Mutating an antibody Fv against a probable sulfite-reduction oxidoreductase

The target was an oxidoreductase from Pseudomonadota, probably involved in sulfite reduction, and the sequence used may be just one domain of it. The site centred on an alanine-rich helix near the N-terminus and its flanking loops, with a short strand and the end of a later helix at the edges.

Target sequence: MKIIAASAAPASAETENTLQIANDADLAALAASGALQGVQRIELQFPKFTDGRAYSQALLLRRRYQFAGDIRATGDVLIDQLVHMHRSGFSSAVLAEGVDPTAAERQFARFQGFYQGDVLEPRPHFAREAA

Starting Fv: VH: EVQLVESGGGLVQPKGSLKLSCAASGFTFSSYLMNWVRQAPGKGLEWVARILIKLLNYVTYYADSVKDRFTISRDDSQSMLYLQMNNLKTEDTAMYYCVRQRFNYWGQGTSVTVSS VL: DIQMTQSPASLSASVGETVTITCRASGNVYNVVAWFQQKQGKSPQLLVYNTKNLADGVPSRFSGSGSGTQYSLKINSLQPEDFGSYYCQHNYGSSSTFGGGTKLEIK

Computed backbone of the complex, before any changes:
């Protein structure tokens, strides 16, 4: 999943066939209109980090409507949500203002490494001897 | 190149029937929802009907002005779009356009005149 | 069905001017709004879709904006080839509706 700093968001958004979908928009209505077809990026909104509607929208877009393009999280996007966003079908995320993109990338990579297991290092990081 | 070629227009009497066809080429027809749009002489554009793709169960939609009189259908194996028009009225007189999905490709139109 | 009320119905402007055409939807159309140009005797051509995305080959002097029920098409630095008729369209849900059109004429 691509992680984008808040400062980079305007450049990233300006040049693509992008559809912004509100939390209360009916995905079935958008599909019936053809609005989802030929779109390279769909932006889903997190008005608050506790709002779960965009996770369900991403899952529906991937599974029911077979959208293959970029699904991007926008709004109140914090580090702790990135793994859940990735598992829900998001392929990019624009971090909320003030979130450190370097810290976000390190933390996302660490969660992926710990929970997937390391074939070459069977002991988890916390089990490794510091000596 | 994308091409949409309408045919089947003509002169018909009120309460008559007519079937329009649109031959599509230059793209994978089965992957695109399709529309009919009409324009009465000297008037604006009016959306008529839409048919979705197989993934979306070929669901159809109609403008209120044509509901229950017109039937949109498609044959994906032949790359053909159809509009069956029954119980025609003088207000159905228009140029009828075959239109792909995002309205970025329009045919040249076929003319329908409903007159006694 | 959601209706699109387009204004003005006609507009006279000189080359080099900036013009704005507006559409009001009778309900929320969730930015699924397109704009078309039609030359006399020709099929319509898509200019803008999903409120602000330019169609391929459309000059950057065209721009769309809006949200909810209010939408606009702006043409900066009007060129001779921009004269013709313009239509807005919503395409949200089971139906689609075009605005009544704006005829843009050279002053």
């Amino acid at each position: 999943m691509k992680i984008i700093a808040a400062s980079a968001a305007p450049a990233s958004a300006e040049t693509e066939n992008t559809l912004q979908i509100a939390n209360d928009a009916d995905l079935a209505a958008l599909a019936a209109s053809g609005a989802l077809q030929g779109v390279q990026r769909i932006e889903l909104q997190f008005p608050k980090f506790t709002d779960g509607r965009a996770y369900s929208q991403a899952l529906l877009l991937r599974r029911r409507y077979q959208f293959a393009g970029d699904i991007r999280a926008t709004g109140d996007v914090l580090i702790d949500q990135l793994v859940h966003m990735h598992r829900s079908g998001f392929s990019s995320a624009v971090l909320a203002e003030g979130v450190d993109p370097t810290a976000a990338e390190r933390q996302f990579a660490r969660f992926q490494g710990f929970y997937q297991g390391d074939v070459l290092e069977p002991r988890p990081h916390f089990a490794r001897e510091a000596a | 190149e994308v091409q949409l070629v309408e045919s089947g227009g003509g002169l018909v009497q009120p309460k008559g029937s007519l079937k329009l066809s649109c031959a599509a080429s230059g793209f994978t027809f089965s992957s695109y929802l399709m529309n009919w749009v009409r324009q009465a002489p000297g008037k604006g554009l009016e959306w008529v009907a839409r048919i979705l793709i197989k993934l979306l169960n070929y669901v159809t939609y109609y403008a209120d002005s044509v509901k229950d009189r017109f039937t949109i259908s498609r044959d994906d194996s032949q790359s053909m779009l159809y509009l069956q028009m029954n119980n025609l009225k003088t207000e159905d007189t228009a140029m009828y356009y075959c239109v792909r999905q995002r309205f970025n490709y329009w045919g040249q139109g076929t003319s329908v005149t409903v007159s006694s | 069905d959601i209706q699109m009320t387009q204004s003005p119905a006609s507009l006279s402007a000189s080359v080099g001017e900036t013009v704005t055409i507006t559409c009001r939807a009778s309900g929320n159309v969730y930015n699924v709004v397109a704009w078309f140009q039609q030359k006399q005797g020709k099929s319509p051509q898509l200019l803008v879709y999903n409120t602000k995305n330019l169609a391929d080959g459309v000059p950057s002097r065209f721009s769309g904006s809006g949200s909810g029920t209010q939408y606009s098409l702006k043409i900066n630095s009007l060129q001779p080839e921009d004269f013709g008729s313009y239509y807005c369209q919503h395409n949200y849900g089971s139906s689609s509706t075009f605005g009544g059109g704006t005829k843009l004429e050279i002053k």

All structures and binding outcomes came from computation, and none was measured. Binder residues are marked HC (heavy chain) or LC (light chain), and unmarked residues belong to the target. Numbering is sequential along each chain rather than by an antibody scheme. Each design was made from the current lead and compared with it, beginning with the starting Fv.

The first design carried LC N50M in CDR-L2, where the asparagine had packed against the target's Leu19. This variant was predicted to bind better, and it became the current lead. The methionine only grazed Glu14, Leu19 and Ala35, while LC Tyr49 lost its hydrogen bond to Asn17. A nonpolar side chain may suit the neighbourhood of Leu19 better than an amide, although the contacts did not explain the gain.

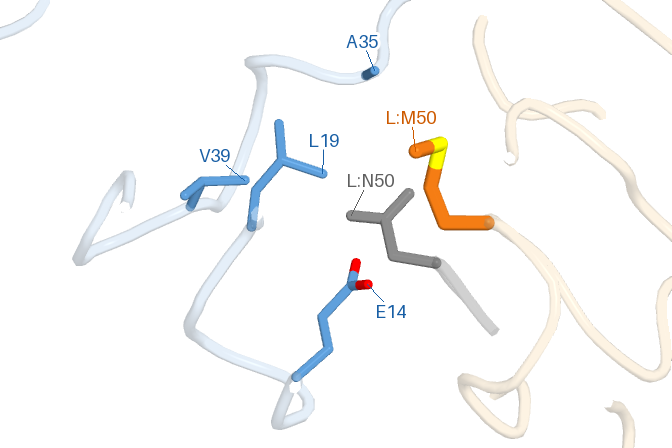
LC N50M, with the old side chain in gray, the new one in orange, and target residues Glu14, Leu19, Ala35 and Val39 in blue. The close-ups each come from a single predicted structure, whose polar contacts are dashed; the text follows the consensus of the predictions, so the two can differ.

HC Q101T shortened a CDR-H3 glutamine that lay against Gly34 and Gln37 and hydrogen-bonded to the latter. The predicted affinity stayed about where it was, and the lead was unchanged. Threonine kept only the Gly34 contact, but the backbone of HC Ser31 picked up a hydrogen bond to Gln37, which may have offset the loss.

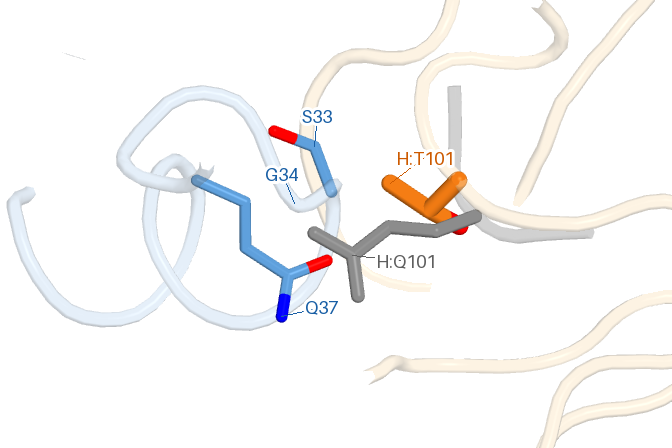
HC Q101T with target residues Ser33, Gly34 and Gln37.

The next design paired HC Q101T, at that same contact with Gly34 and Gln37, with LC N91Q in CDR-L3, where the asparagine packed against Ser33 and hydrogen-bonded to its backbone. With both in place, the binder outperformed the current lead in prediction, and both were kept. LC Gln91 bonded to Ser33 through its own backbone, and HC Thr101 touched Gly34 and Gln37. HC Leu33 gained packing and a backbone hydrogen bond with Gln37, HC Arg50 met Ser33, and LC Tyr30 lost its bond to Asp24. Since HC Q101T alone had been neutral, the gain probably came from LC N91Q or from the pairing.

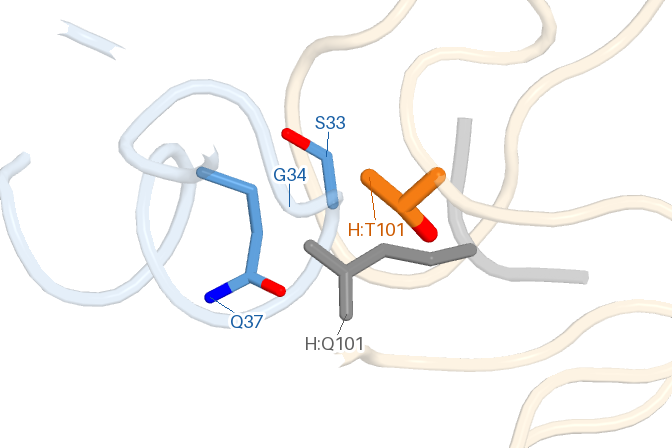
HC Q101T in the double mutant, with target residues Ser33, Gly34 and Gln37.

HC Y32W replaced a CDR-H1 tyrosine that only brushed Gln37. The tryptophan form was expected to grip the target more tightly and was carried forward. Its larger ring rested on both Gln37 and Gly38. Glycine leaves the backbone exposed, which probably gave the flat indole a good surface to cover.

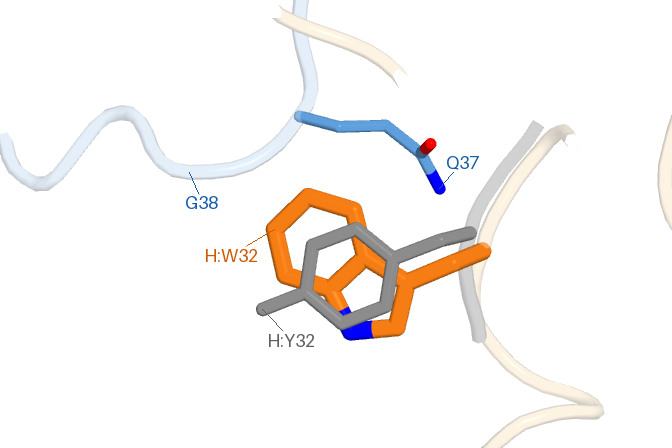
HC Y32W with target residues Gln37 and Gly38.

HC R102W changed a CDR-H3 arginine that packed against Ala35 and hydrogen-bonded to the backbones of Ala35 and Gln37. In terms of predicted binding, this was a step backward, and it was dropped. Tryptophan kept the packing and the Gln37 bond but not the Ala35 bond, and LC Gly93 lost its backbone bond to Ser33. Arginine, flexible and rich in donors, probably served this loop's carbonyls better than a rigid ring could.

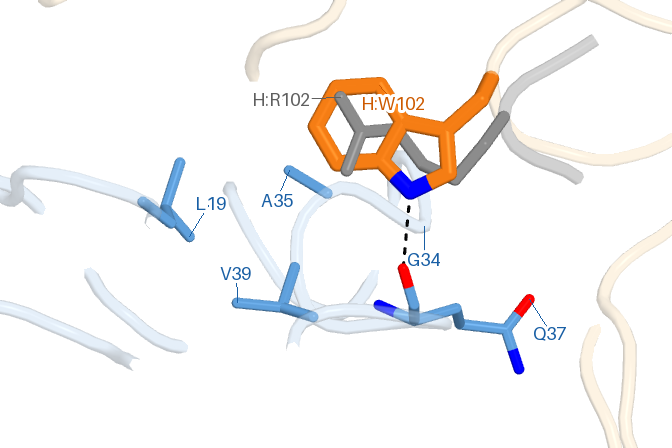
HC R102W with target residues Leu19, Gly34, Ala35, Gln37 and Val39.

LC Y30N removed a CDR-L1 ring that lay across Ala22, Asp24 and Ala25. The variant was predicted to bind worse and was set aside. Asparagine made only glancing contact with Ala22, Ala25 and Leu30, and was probably too small and polar to cover the patch.

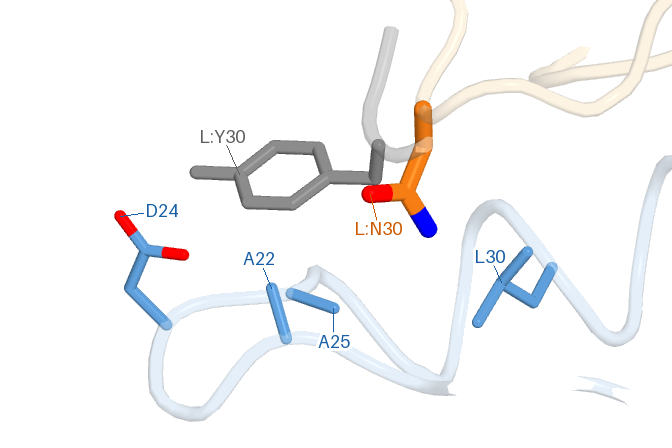
LC Y30N with target residues Ala22, Asp24, Ala25 and Leu30.

HC S31E, HC L52A and LC Y49T were then made together. HC Ser31 had bonded to Gln37 through its backbone, HC Leu52 in CDR-H2 had packed against Ala32, and the framework residue LC Tyr49 had hydrogen-bonded to Asn17. The computed affinity rose, and all three mutations entered the lead. HC Glu31 kept the backbone bond, HC Ala52 had no stable contact, and LC Thr49 packed against Glu16. HC Leu56 also met Ala31, while LC Asn53 packed against Thr15 and bonded to its backbone. Trimming bulky side chains may have let their neighbours settle closer, but no single mutation could be credited.

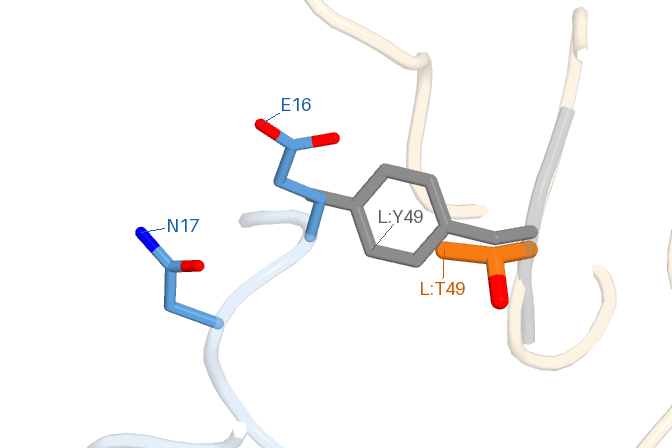
LC Y49T with target residues Glu16 and Asn17.

Another design combined LC Y30H with LC G93T and LC S96D in CDR-L3. The tyrosine had covered Ala22, Asp24 and Ala25 and hydrogen-bonded to Asp24, the glycine had made backbone-to-backbone bonds with Ala29 and Ser33, and the serine had grazed Ser33. With these in place, the modelled binder underperformed the current lead, and none was kept. Histidine packed only against Ala25, threonine lost the backbone bonds, and aspartate still just grazed Ser33. The smaller ring, a branched side chain crowding the helix, or the added charge could each have contributed.

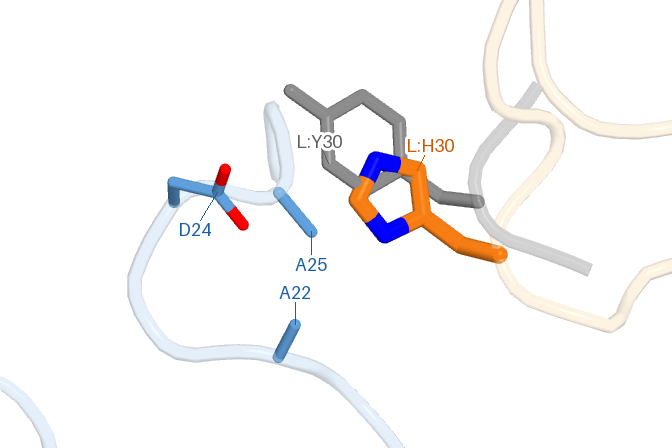
LC Y30H with target residues Ala22, Asp24 and Ala25.

LC L54F, LC A55I and LC D56E altered a run of CDR-L2. The leucine and alanine had scarcely reached Glu16, and the aspartate had placed a like charge near it. This form was expected to grip about as tightly, so the lead stood. LC Phe54 made backbone bonds with Glu14 and Glu16, LC Ile55 packed against Glu16, and LC Glu56 bonded to it through the backbone. Losses elsewhere, including HC Leu56 against Ala31 and the LC Tyr30 bond to Asp24, may have cancelled these additions.

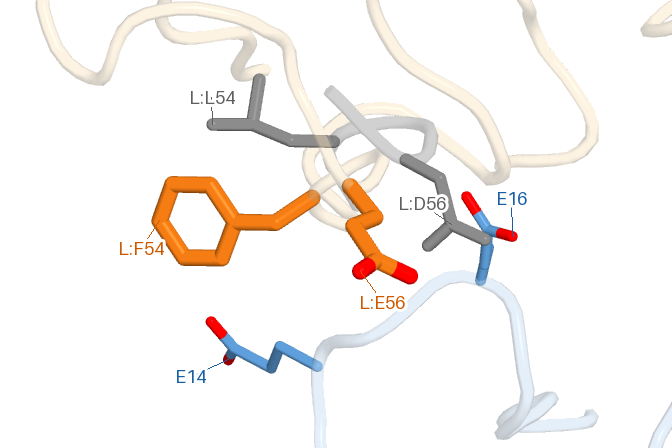
LC L54F and LC D56E with target residues Glu14 and Glu16.

LC D56N, on its own, neutralized the aspartate near Glu16. For predicted binding it was neither a clear gain nor a loss, and it was not adopted. Asparagine hardly touched Glu16. The repulsion had probably been weak, as it often is where water screens the charges.

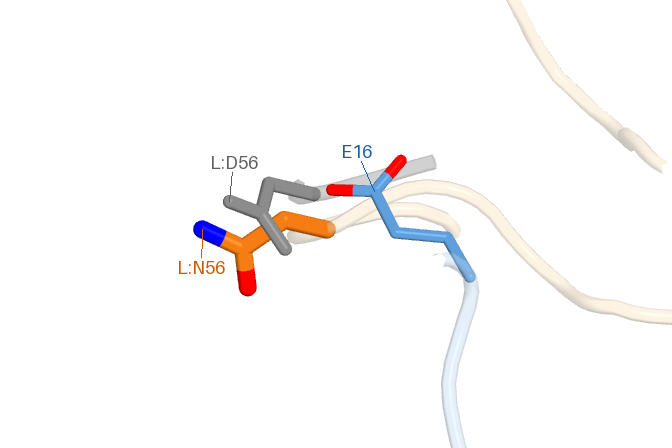
LC D56N with target residue Glu16.

HC L33F in CDR-H1 was then combined with the reversions LC T49Y and LC Q91N. The leucine had packed against Gln37 and bonded to it through the backbone, the threonine had rested on Glu16, and the glutamine's backbone had bonded to Ser33. The variant was predicted to bind worse and was discarded. Phenylalanine kept the Gln37 contacts and spread over Ala32, Ser33 and Gly34, asparagine added a bond to the Ser33 backbone, and tyrosine only skimmed Glu16. Meanwhile HC Arg102 lost its packing against Ala35, and HC Leu56 left Ala31. The ring may have displaced its neighbours, or the reversions may have undone earlier gains.

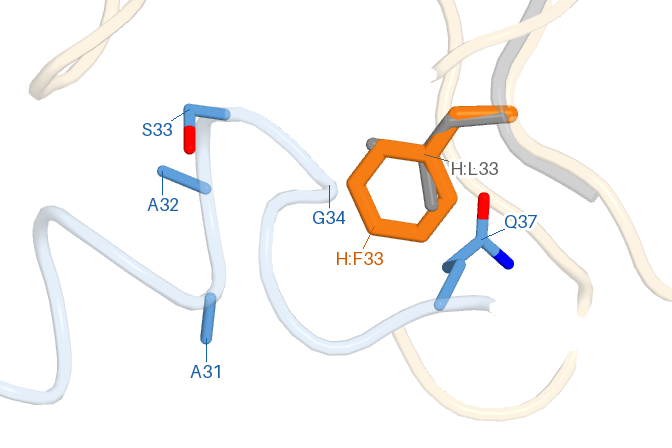
HC L33F with target residues Ala31, Ala32, Ser33, Gly34 and Gln37.

LC S96A removed the hydroxyl from the CDR-L3 serine that lightly touched Ser33. The predicted affinity fell sharply, and the serine was retained. Alanine had no stable contact. Farther away, HC Trp32 left Gly38, and the bonds from LC Tyr30 to Asp24 and LC Asn53 to Thr15 disappeared. The serine's own faint contact could not explain so large a drop, but its hydroxyl may have helped hold the loop in shape.

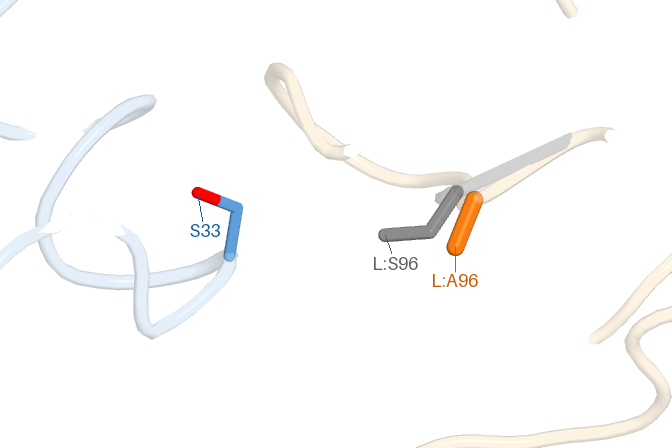
LC S96A with target residue Ser33.

LC Y30G deleted the side chain that spanned Ala22, Asp24 and Ala25 and bonded to Asp24. With glycine in place, the binder fell short of the current lead in prediction and was not kept. The position no longer held any lasting contact, and HC Leu56 lost Ala31. Leaving the patch uncovered was the likely cost.

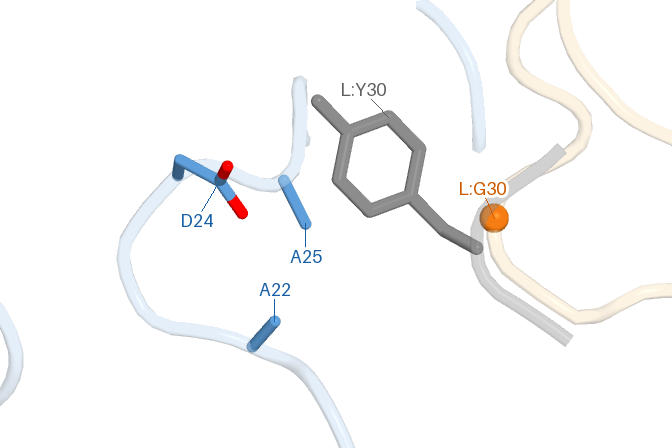
LC Y30G with target residues Ala22, Asp24 and Ala25.

LC Y30I put a branched aliphatic side chain in place of the same tyrosine over Ala22, Asp24 and Ala25. This form was expected to grip less tightly, and the lead stayed. Isoleucine packed against Leu30 instead, and LC Asn53 lost its contacts with Thr15 and Glu16. Hydrophobicity alone seemed insufficient, and every replacement tried here had covered less of the patch than tyrosine.

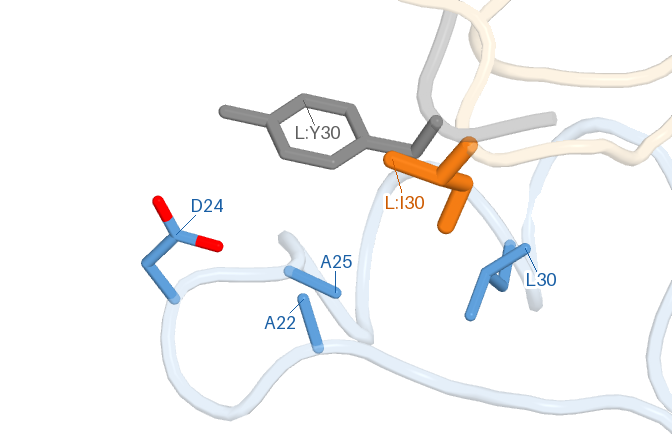
LC Y30I with target residues Ala22, Asp24, Ala25 and Leu30.

HC R50T in CDR-H2 was paired with LC Y92I in CDR-L3. The arginine had bonded to the Ala32 backbone and packed against Ser33, while the tyrosine had bonded to the Asp26 backbone and lain against Ala29 and Leu30. In terms of predicted binding, the pair was a large step backward and was dropped. Threonine made no stable contact, and isoleucine kept only Leu30. Both were probably too short to preserve the hold on the helix and the loop before it, though their shares of the loss could not be separated.

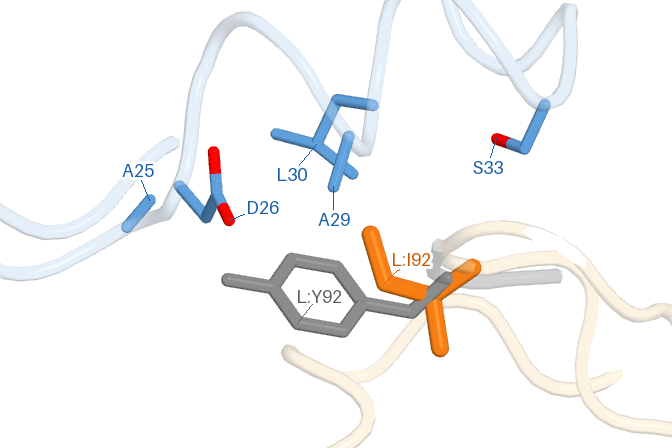
LC Y92I with target residues Ala25, Asp26, Ala29, Leu30 and Ser33.

The best design overall carried HC S31E, Y32W, L52A and Q101T with LC Y49T, N50M and N91Q. It was predicted to bind far better than the starting Fv, with a confidently modelled interface.

Final Fv: VH: EVQLVESGGGLVQPKGSLKLSCAASGFTFSEWLMNWVRQAPGKGLEWVARIAIKLLNYVTYYADSVKDRFTISRDDSQSMLYLQMNNLKTEDTAMYYCVRTRFNYWGQGTSVTVSS VL: DIQMTQSPASLSASVGETVTITCRASGNVYNVVAWFQQKQGKSPQLLVTMTKNLADGVPSRFSGSGSGTQYSLKINSLQPEDFGSYYCQHQYGSSSTFGGGTKLEIK

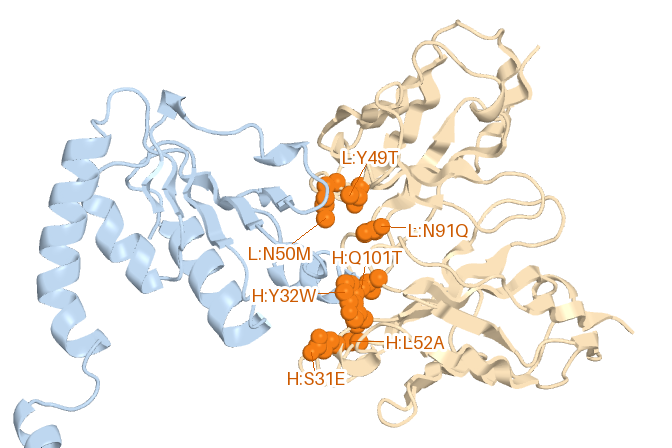
The final complex, with the target in pale blue, the binder in pale orange, and side chains that differ from the start as orange spheres.

Taken together, the predictions favored a binder that covered this target's small residues with broad rings and hydrogen-bonded to its exposed backbone. They favored tyrosine at LC 30 over Ala22, Asp24 and Ala25, tryptophan at HC 32 over Gln37 and Gly38, and arginine at HC 102 for the Ala35 and Gln37 backbone. Methionine suited LC 50 beside Leu19, and serine mattered at LC 96 despite its slight contact. Around the helix from Ala29 to Ser33, they supported long hydrogen-bond donors, HC Arg50 and LC Tyr92, along with LC Gln91 and a close-fitting LC Gly93, although these were tested only in combinations, as were the smaller HC Ala52 and LC Thr49.

The predictions weighed against shrinking LC Tyr30, removing the LC Ser96 hydroxyl, putting tryptophan at HC 102, or shortening HC Arg50 and LC Tyr92 together. Neutralizing LC Asp56 or adding contacts to Glu16 from LC 54 to 56 brought no clear predicted benefit.